The target is a two-component system response regulator from Salisaetaceae, possibly just one domain of it.

Target sequence: MSDRSDTSSSDSDTDPLSRSVLIVDDEPSIVAPLKFLMQQQGHSVRVVTTGEEVVPAMEKDRPDLVLLDVMLPEVTGYELCETIRGRGEWRDVKIIMLTVKSREADIEKGRALGADAYITKPFGIQDVLDTARRLLDPS

Starting minibinder sequence: SEEDEVREQIQKYKNNIAYMLNMRRKLRASGDKSKRAKKMLKDINLDIFIFKREKGKRERKLKKLQ

A model of the two together, with the target as the first chain:
């Protein structure tokens, strides 16, 4: 094991372009492409498939970006968004809501709870990459 | 309309497939045969398969709406 190898976690931790992404979605046909795309941008990616896993995962390691499915078993993405925003240490975490349909009332609800963006399913690769880049840009 | 929404979804999958096919072409042209490149190729092929399957579902749905 080498402290200069691609497998060194210290290199990832100090790269200003490498971000931590948490994907919250239980649909494999959504998760697999999203995970691949985020990894190809140089990000570290974690996946949870239930809402109850979200807070523990974020407490273990604070993500820079959460891709949050609105429709989760037992808890909605809106409830999770509100929970995340209720914690001051997560104020700067960027939240993209993933939804099947984006009626204006649904978008306003998410914005009122603190979501930074919406992406409708099925997602376009360019939309996901552009939105994530915009939200993660320190400028 | 529902029909227009389904057409939009089909177009998104077409665009996603084109994006992945271009990634695959570049990877193959690089000549990289490392374990990492082989895994990347598997992931690209999985995504192409997923997008084609999901596009097909919407194409059948569109035919029923017409």
């Amino acid at each position: 094991m080498s402290d200069r190898s691609d497998t060194s976690s210290s290199d990832s931790d100090t790269d200003p372009l490498s971000r931590s992404v948490l994907i919250v979605d239980d649909e494999p046909s959504i998760v697999a492409p999203l995970k691949f795309l985020m990894q190809q941008q140089g990000h570290s990616v974690r996946v949870v498939t239930t809402g109850e896993e979200v807070v523990p995962a974020m407490e273990k390691d604070r993500p820079d970006l959460v891709l949050l499915d609105v429709m989760l078993p037992e808890v909605t993405g809106y409830e999770l968004c509100e929970t995340i925003r209720g914690r001051g240490e997560w104020r700067d975490v960027k939240i993209i809501m993933l939804t099947v349909k984006s009626r204006e009332a649904d978008i306003e609800k998410g914005r009122a709870l603190g979501a930074d963006a919406y992406i409708t399913k099925p997602f376009g690769i360019q939309d996901v990459l552009d939105t994530a880049r915009r939200l993660l840009d320190p400028s | 309309s529902e029909e227009d929404e389904v057409r939009e979804q089909i177009q998104k999958y077409k665009n996603n497939i084109a994006y992945m096919l271009n990634m695959r072409r570049k990877l193959r042209a690089s000549g990289d045969k490392s374990k990492r490149a082989k895994k990347m190729l598997k992931d690209i092929n999985l995504d192409i398969f997923i997008f084609k399957r999901e596009k097909g579902k919407r194409e059948r749905k569109l035919k029923k709406l017409q």

All structures and binding effects here are computational predictions, and none was measured.

## Round 1: N16I

Compared with the starting design, which served as the first baseline, N16I was computed to be strongly negative for binding. N16, on the binder's first helix, had hydrogen-bonded to the backbone of target F123 and I125 while resting against I125. Isoleucine has no polar group on its side chain to make those bonds, which may be why the variant could not be placed on the target with confidence.

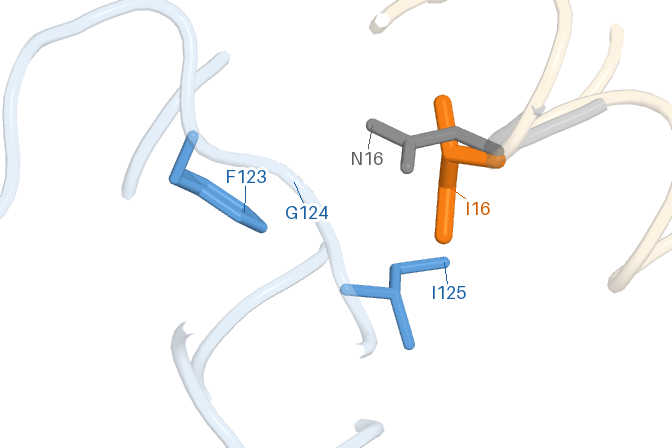
N16I laid onto the earlier design's pose, with the old side chain in gray, the new one in orange and target F123, G124 and I125 in blue. In every panel, a dashed line is a polar contact in that particular model; a bond that most other predictions lack is treated as absent in the text.

## Round 2: Q9F

In the prediction, the Q9F variant seemed to bind far less strongly than the baseline. Binder Q9, also on helix 1, had lain against P122 in a target loop. Aromatic rings often stack well on proline, but this variant had no reliable binding pose. Perhaps the site suited a slim, polar side chain better than a rigid ring.

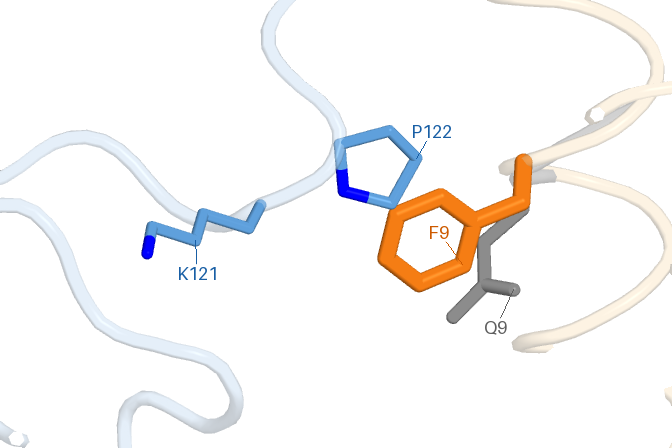
Q9F laid onto the earlier design's pose, beside target K121 and P122.

## Round 3: K12E+Y13I+F51W

With K12E+Y13I+F51W in place, predicted binding fell sharply. Binder K12 had hydrogen-bonded to target T120 and the backbone of P122, and both K12 and its neighbor Y13 had leaned on that proline. On helix 2, F51 had touched target P33 and I125.

The mutations reversed a charge, removed one ring and enlarged another. No convincing complex emerged, and this round alone could not divide the blame.

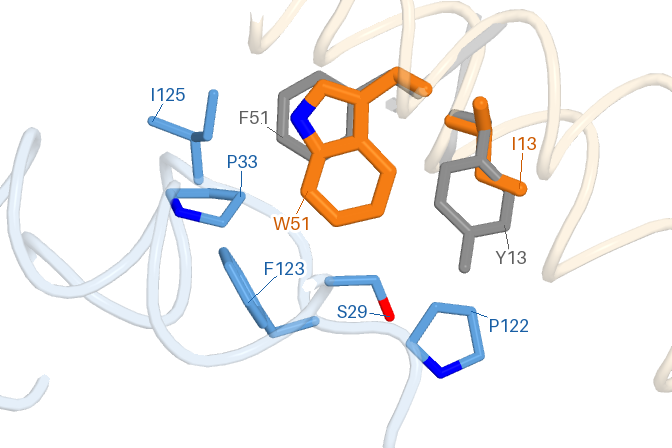
F51W and Y13I laid onto the earlier design's pose, with target S29, P33, P122, F123 and I125.

## Round 4: K12A+R53Y+E54M

The K12A+R53Y+E54M variant was expected to show much weaker binding than the baseline. The binder adopted a different pose, in which A12 lacked the lysine's hydrogen bonds and only grazed target E27 and S29. Binder R53 and E54 had both brushed target S29. Now Y53 found no lasting partner, while M54 sat against target P33 and F36.

Losing the lysine may have loosened the original arrangement, or the new methionine may have favored another. Either way, fresh hydrophobic contacts did not add up to a better design.

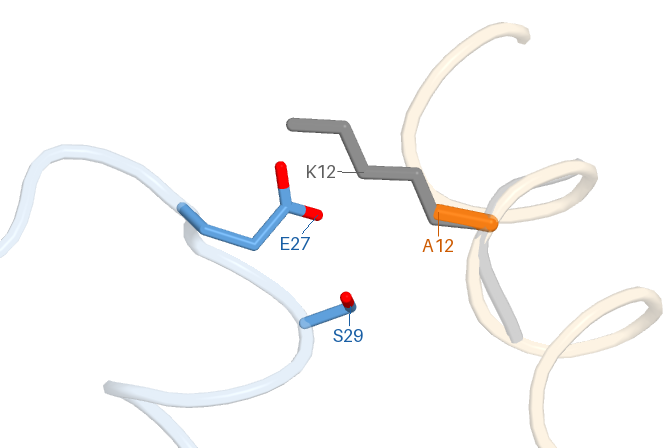
K12A near target E27 and S29, with the old binder laid onto the new pose.

## Round 5: N16Q+Y19T+F51H

The call on N16Q+Y19T+F51H was a binder predicted to be far looser than the baseline. Binder N16, Y19 and F51 had all met target I125, and without them the pose was uncertain. Glutamine keeps asparagine's amide but holds it one carbon farther out, possibly spoiling the backbone hydrogen bonds. Threonine and histidine also offer less hydrophobic surface than the residues they replaced, so any of the three could have contributed.

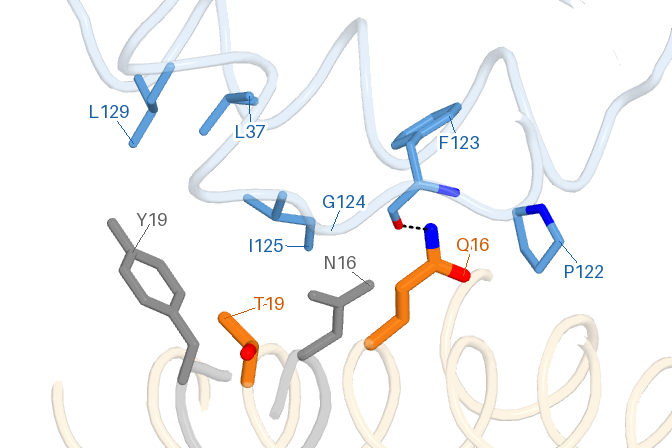
N16Q and Y19T, with target L37, P122, F123, G124, I125 and L129.

## Round 6: N16Y+R36F+E54F

Modelled against the target, N16Y+R36F+E54F performed far worse than the baseline. It yielded no trustworthy pose to inspect. Binder R36 had made no consistent contact and E54 had only skimmed target S29, so the likeliest suspect was the bulky tyrosine replacing N16 at the target backbone. The two new phenylalanines could not be ruled out, though.

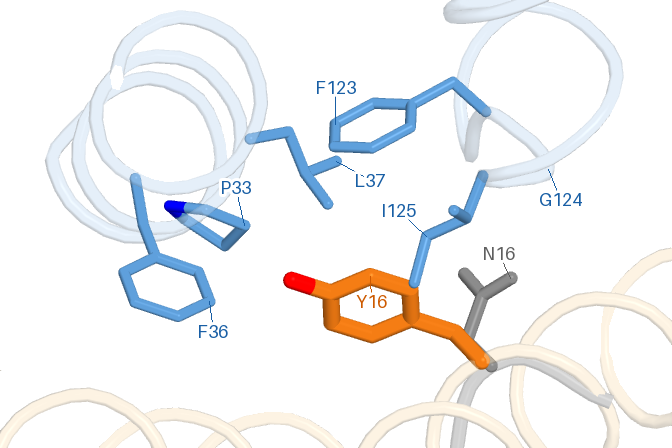
N16Y laid onto the earlier design's pose, among target P33, F36, L37, F123, G124 and I125.

## Round 7: K12E

On its own, K12E was computed to be a major setback for binding relative to the baseline. The binder no longer had a well-defined position on the target. Lysine can donate hydrogen bonds to target T120 and the backbone carbonyl of P122, whereas negatively charged glutamate has no hydrogen to offer that carbonyl. This mutation could have accounted for round 3 by itself, although that did not clear Y13I or F51W.

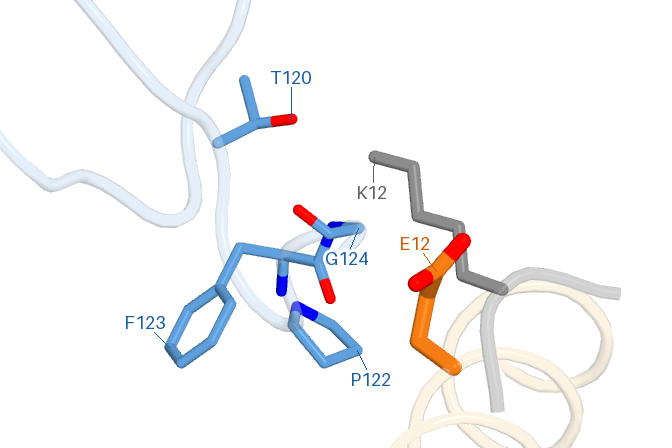
K12E beside target T120, P122, F123 and G124.

## Round 8: I50V

The I50V variant appeared, by prediction, to hold the target much less strongly than the baseline. Binder I50, on helix 2, had spanned target S29 and P33. Valine, just one carbon smaller, kept S29 but no longer reached P33. The isoleucine's extra reach probably mattered for covering that proline, a reminder that a conservative swap can be costly at an interface.

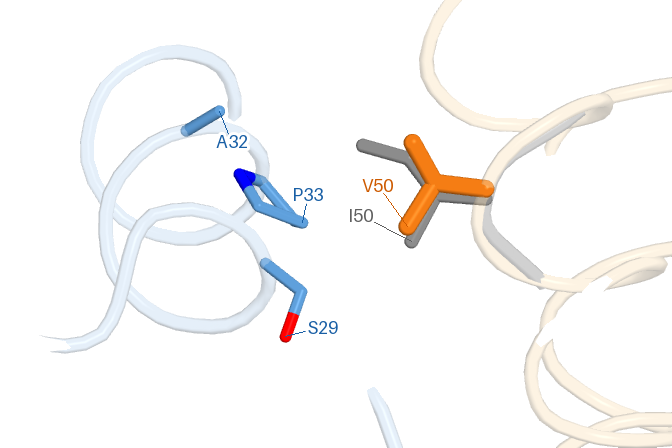
I50V beside target S29, A32 and P33.

## Round 9: K12R+Y19F+D43M

With K12R+Y19F+D43M in place, predicted binding rose, and this variant replaced the starting design as the baseline. Binder R12 kept the positive charge and the hydrogen bond to the backbone of target P122, though it gave up the lysine's bond to T120 and its packing on the proline. Binder F19 touched target L129 as well as I125.

At binder position 43, methionine lay against target F36, as aspartate had. A flexible, nonpolar side chain is a more natural partner for that ring than a carboxylate, which made D43M a plausible contributor. Because the mutations arrived together, none could be given the credit.

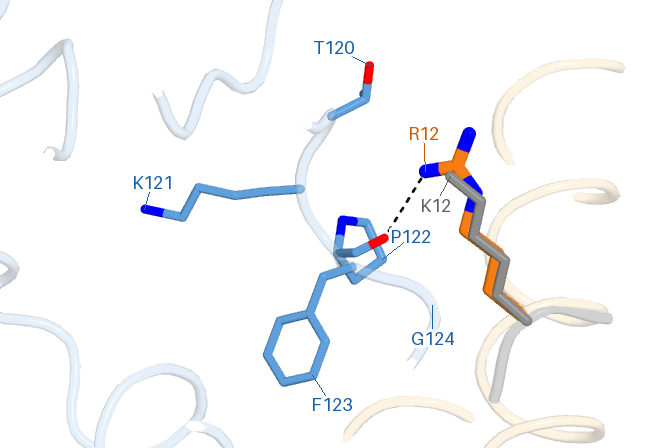
K12R with target T120, K121, P122, F123 and G124.

## Round 10: F51W

The F51W variant was expected to bind far more weakly than the new baseline. Tryptophan kept the contacts with target P33 and I125 and added F123. Elsewhere, binder D47 picked up target F36, while binder F19 lost target L129. The larger ring may have nudged the helices out of their best fit, but the contacts alone did not explain so large a drop.

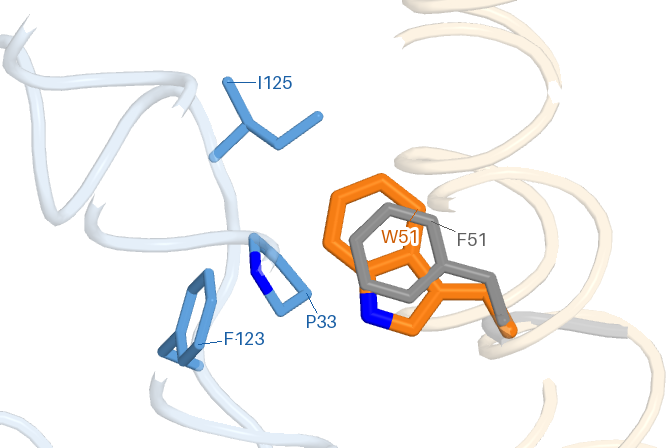
F51W among target P33, F123 and I125.

## Round 11: Q9W

For Q9W, the prediction was a much looser binder than the baseline. Where glutamine had rested on target P122, tryptophan left the complex without a dependable pose. This echoed Q9F and strengthened the inference that large aromatic side chains fit poorly beside this part of the loop.

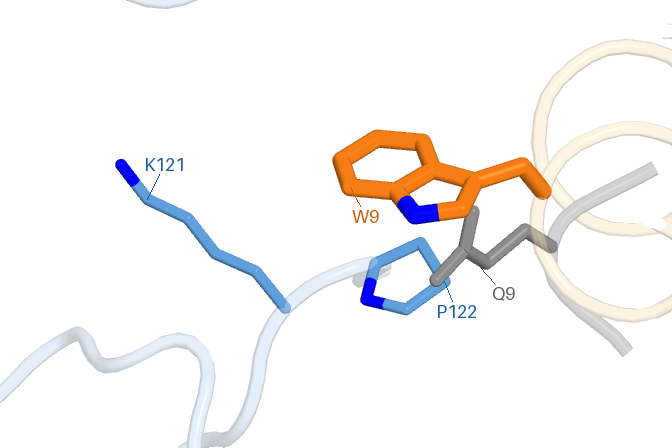
Q9W next to target K121 and P122.

## Round 12: M40S

In the modelled complex, M40S fared far worse than the baseline. Binder M40, on helix 2, had nestled against target F36 and Q40, and the short, polar serine hardly reached either. Binder I50 also lost its contact with target P33, while binder R12 gained packing against target P122. The likely cost was thinner hydrophobic cover along the target helix.

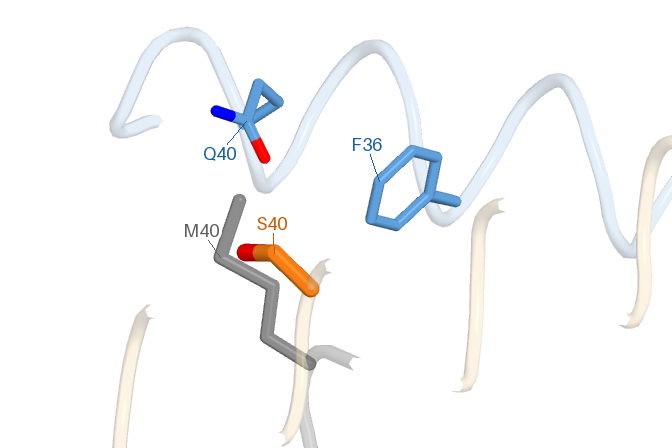
M40S facing target F36 and Q40.

## Round 13: N16H

Set against the baseline, N16H was computed to be very unfavorable for binding. Histidine can both donate and accept hydrogen bonds, yet no credible pose remained. Its ring presumably could not meet the backbone of target F123 and I125 as the compact amide had. Together with the earlier replacements at binder position 16, this suggested that exact shape mattered as well as polarity.

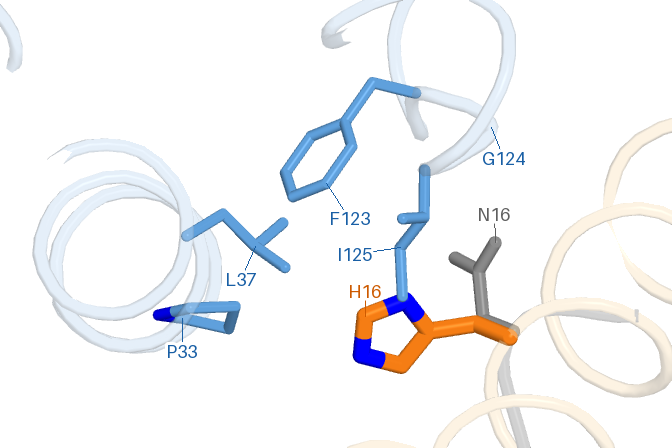
N16H laid onto the earlier design's pose, with target P33, L37, F123, G124 and I125.

## Round 14: M40F

Judging by the prediction, the M40F variant bound much less strongly than the baseline. Phenylalanine might in principle have stacked with target F36, but the methionine's contacts with F36 and Q40 gave way to an uncertain placement of the whole binder. Hydrophobicity alone was apparently not enough, and the ring may have been too wide or too stiff.

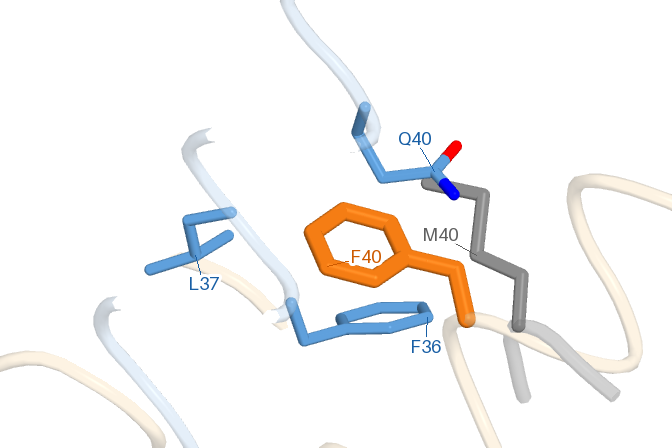
M40F with target F36, L37 and Q40.

## Round 15: M40L

With M40L in place, modelled binding dropped steeply. Leucine is nonpolar and close to methionine in size, but it too failed to give a reliable pose. With serine, phenylalanine and leucine all doing badly, the simplest reading was that fitting against target F36 and Q40 called for methionine's long, flexible, unbranched chain.

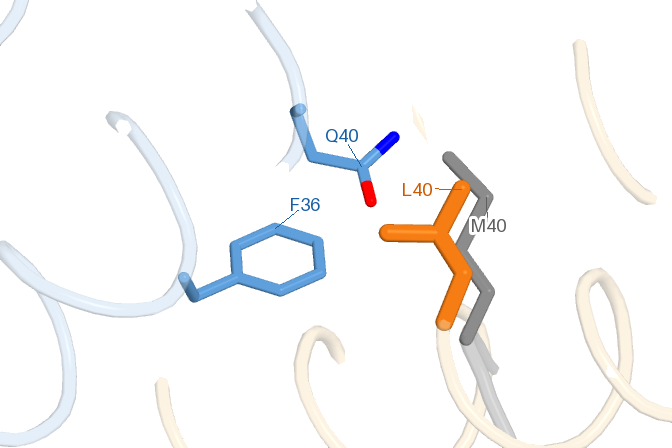
M40L laid onto the earlier design's pose, beside target F36 and Q40.

## Round 16: D47Y

The D47Y variant was predicted to show far weaker binding than the baseline. Binder D47, on helix 2, had touched target P33. Tyrosine spread across target A32, P33 and F36 and hydrogen-bonded to the backbone of A32, while binder M23 gained target L37.

However, binder M20 lost target F36 and I125, and binder I50 lost target S29. The tyrosine seems to have made its own contacts at the expense of more valuable packing elsewhere.

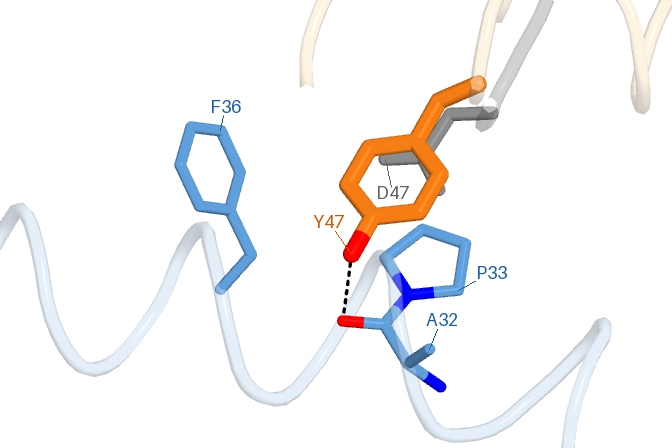
D47Y against target A32, P33 and F36.

## Round 17: E54D

E54D gave a binder predicted to be about on par with the baseline, so it was not carried forward. In this baseline, binder E54 rested against target S29. Aspartate kept the negative charge but, being shorter, made only a glancing contact. Close packing at this spot evidently contributed little.

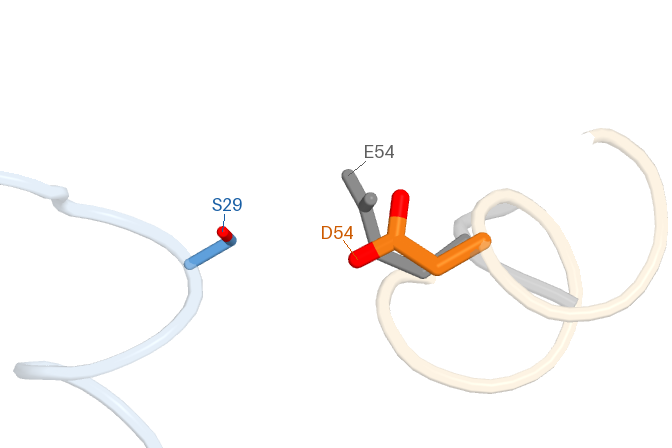
E54D near target S29.

## Round 18: F19Y

Against the target, F19Y was predicted to perform better than the baseline, and it was kept. Tyrosine lay against target I125 and L129 just as phenylalanine had, so the contacts did not explain the gain. Its hydroxyl may simply have suited a partly exposed position. Since this restored the starting residue, the improvement in round 9 probably came from K12R, D43M or both.

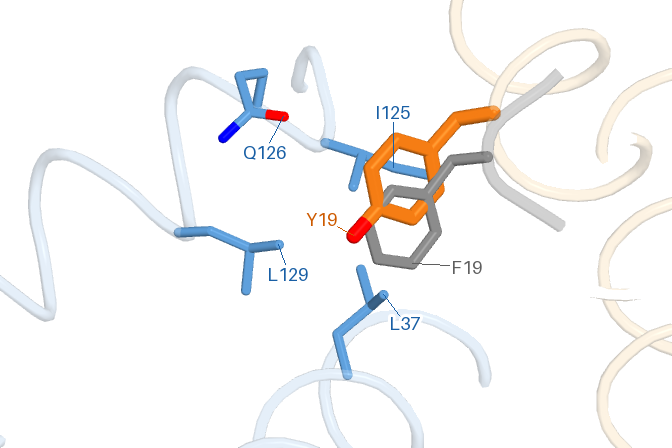
F19Y with target L37, I125, Q126 and L129.

## The final design

The best design overall was the round 18 variant, which differed from the start by K12R+D43M. It had a confidently modelled interface and was predicted to bind far better than the starting design.

Final sequence: SEEDEVREQIQRYKNNIAYMLNMRRKLRASGDKSKRAKKMLKMINLDIFIFKREKGKRERKLKKLQ

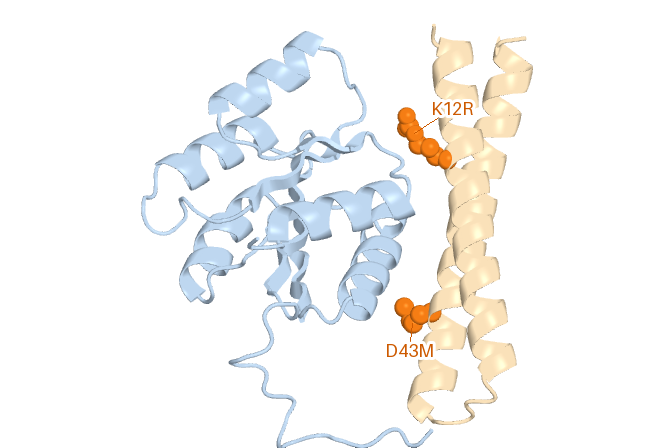
The whole final complex, with the target in pale blue, the binder in pale orange and the side chains that differ from the start as orange spheres.

## What this target wants from a binder

Along the target's T120 to I125 stretch, the predictions favor precise hydrogen bonds from the binder's first helix. That means asparagine at position 16 for the backbone of target F123 and I125, and a long, positive side chain at 12, arginine in the best design, for the backbone of target P122. Binder Q9 and Y13 flank that proline, and tyrosine is preferred over phenylalanine at 19, over target I125 and L129.

Around target P33 and F36, they favor closely fitted nonpolar side chains. Binder M20, M23, M40, M43 and I44 gather around F36, with the clearest evidence for methionine at 40, while binder I50 and F51 cover P33. Binder position 54 accepts either glutamate or aspartate.

The predictions argue against replacing binder N16 or M40, putting a negative charge at 12, or shortening I50. They also disfavor bulky rings at 9 and 47 and a larger ring at 51. At 47 and 51, the bigger side chains gained contacts of their own while others were lost, so a mutation is best judged by what happens across the whole interface.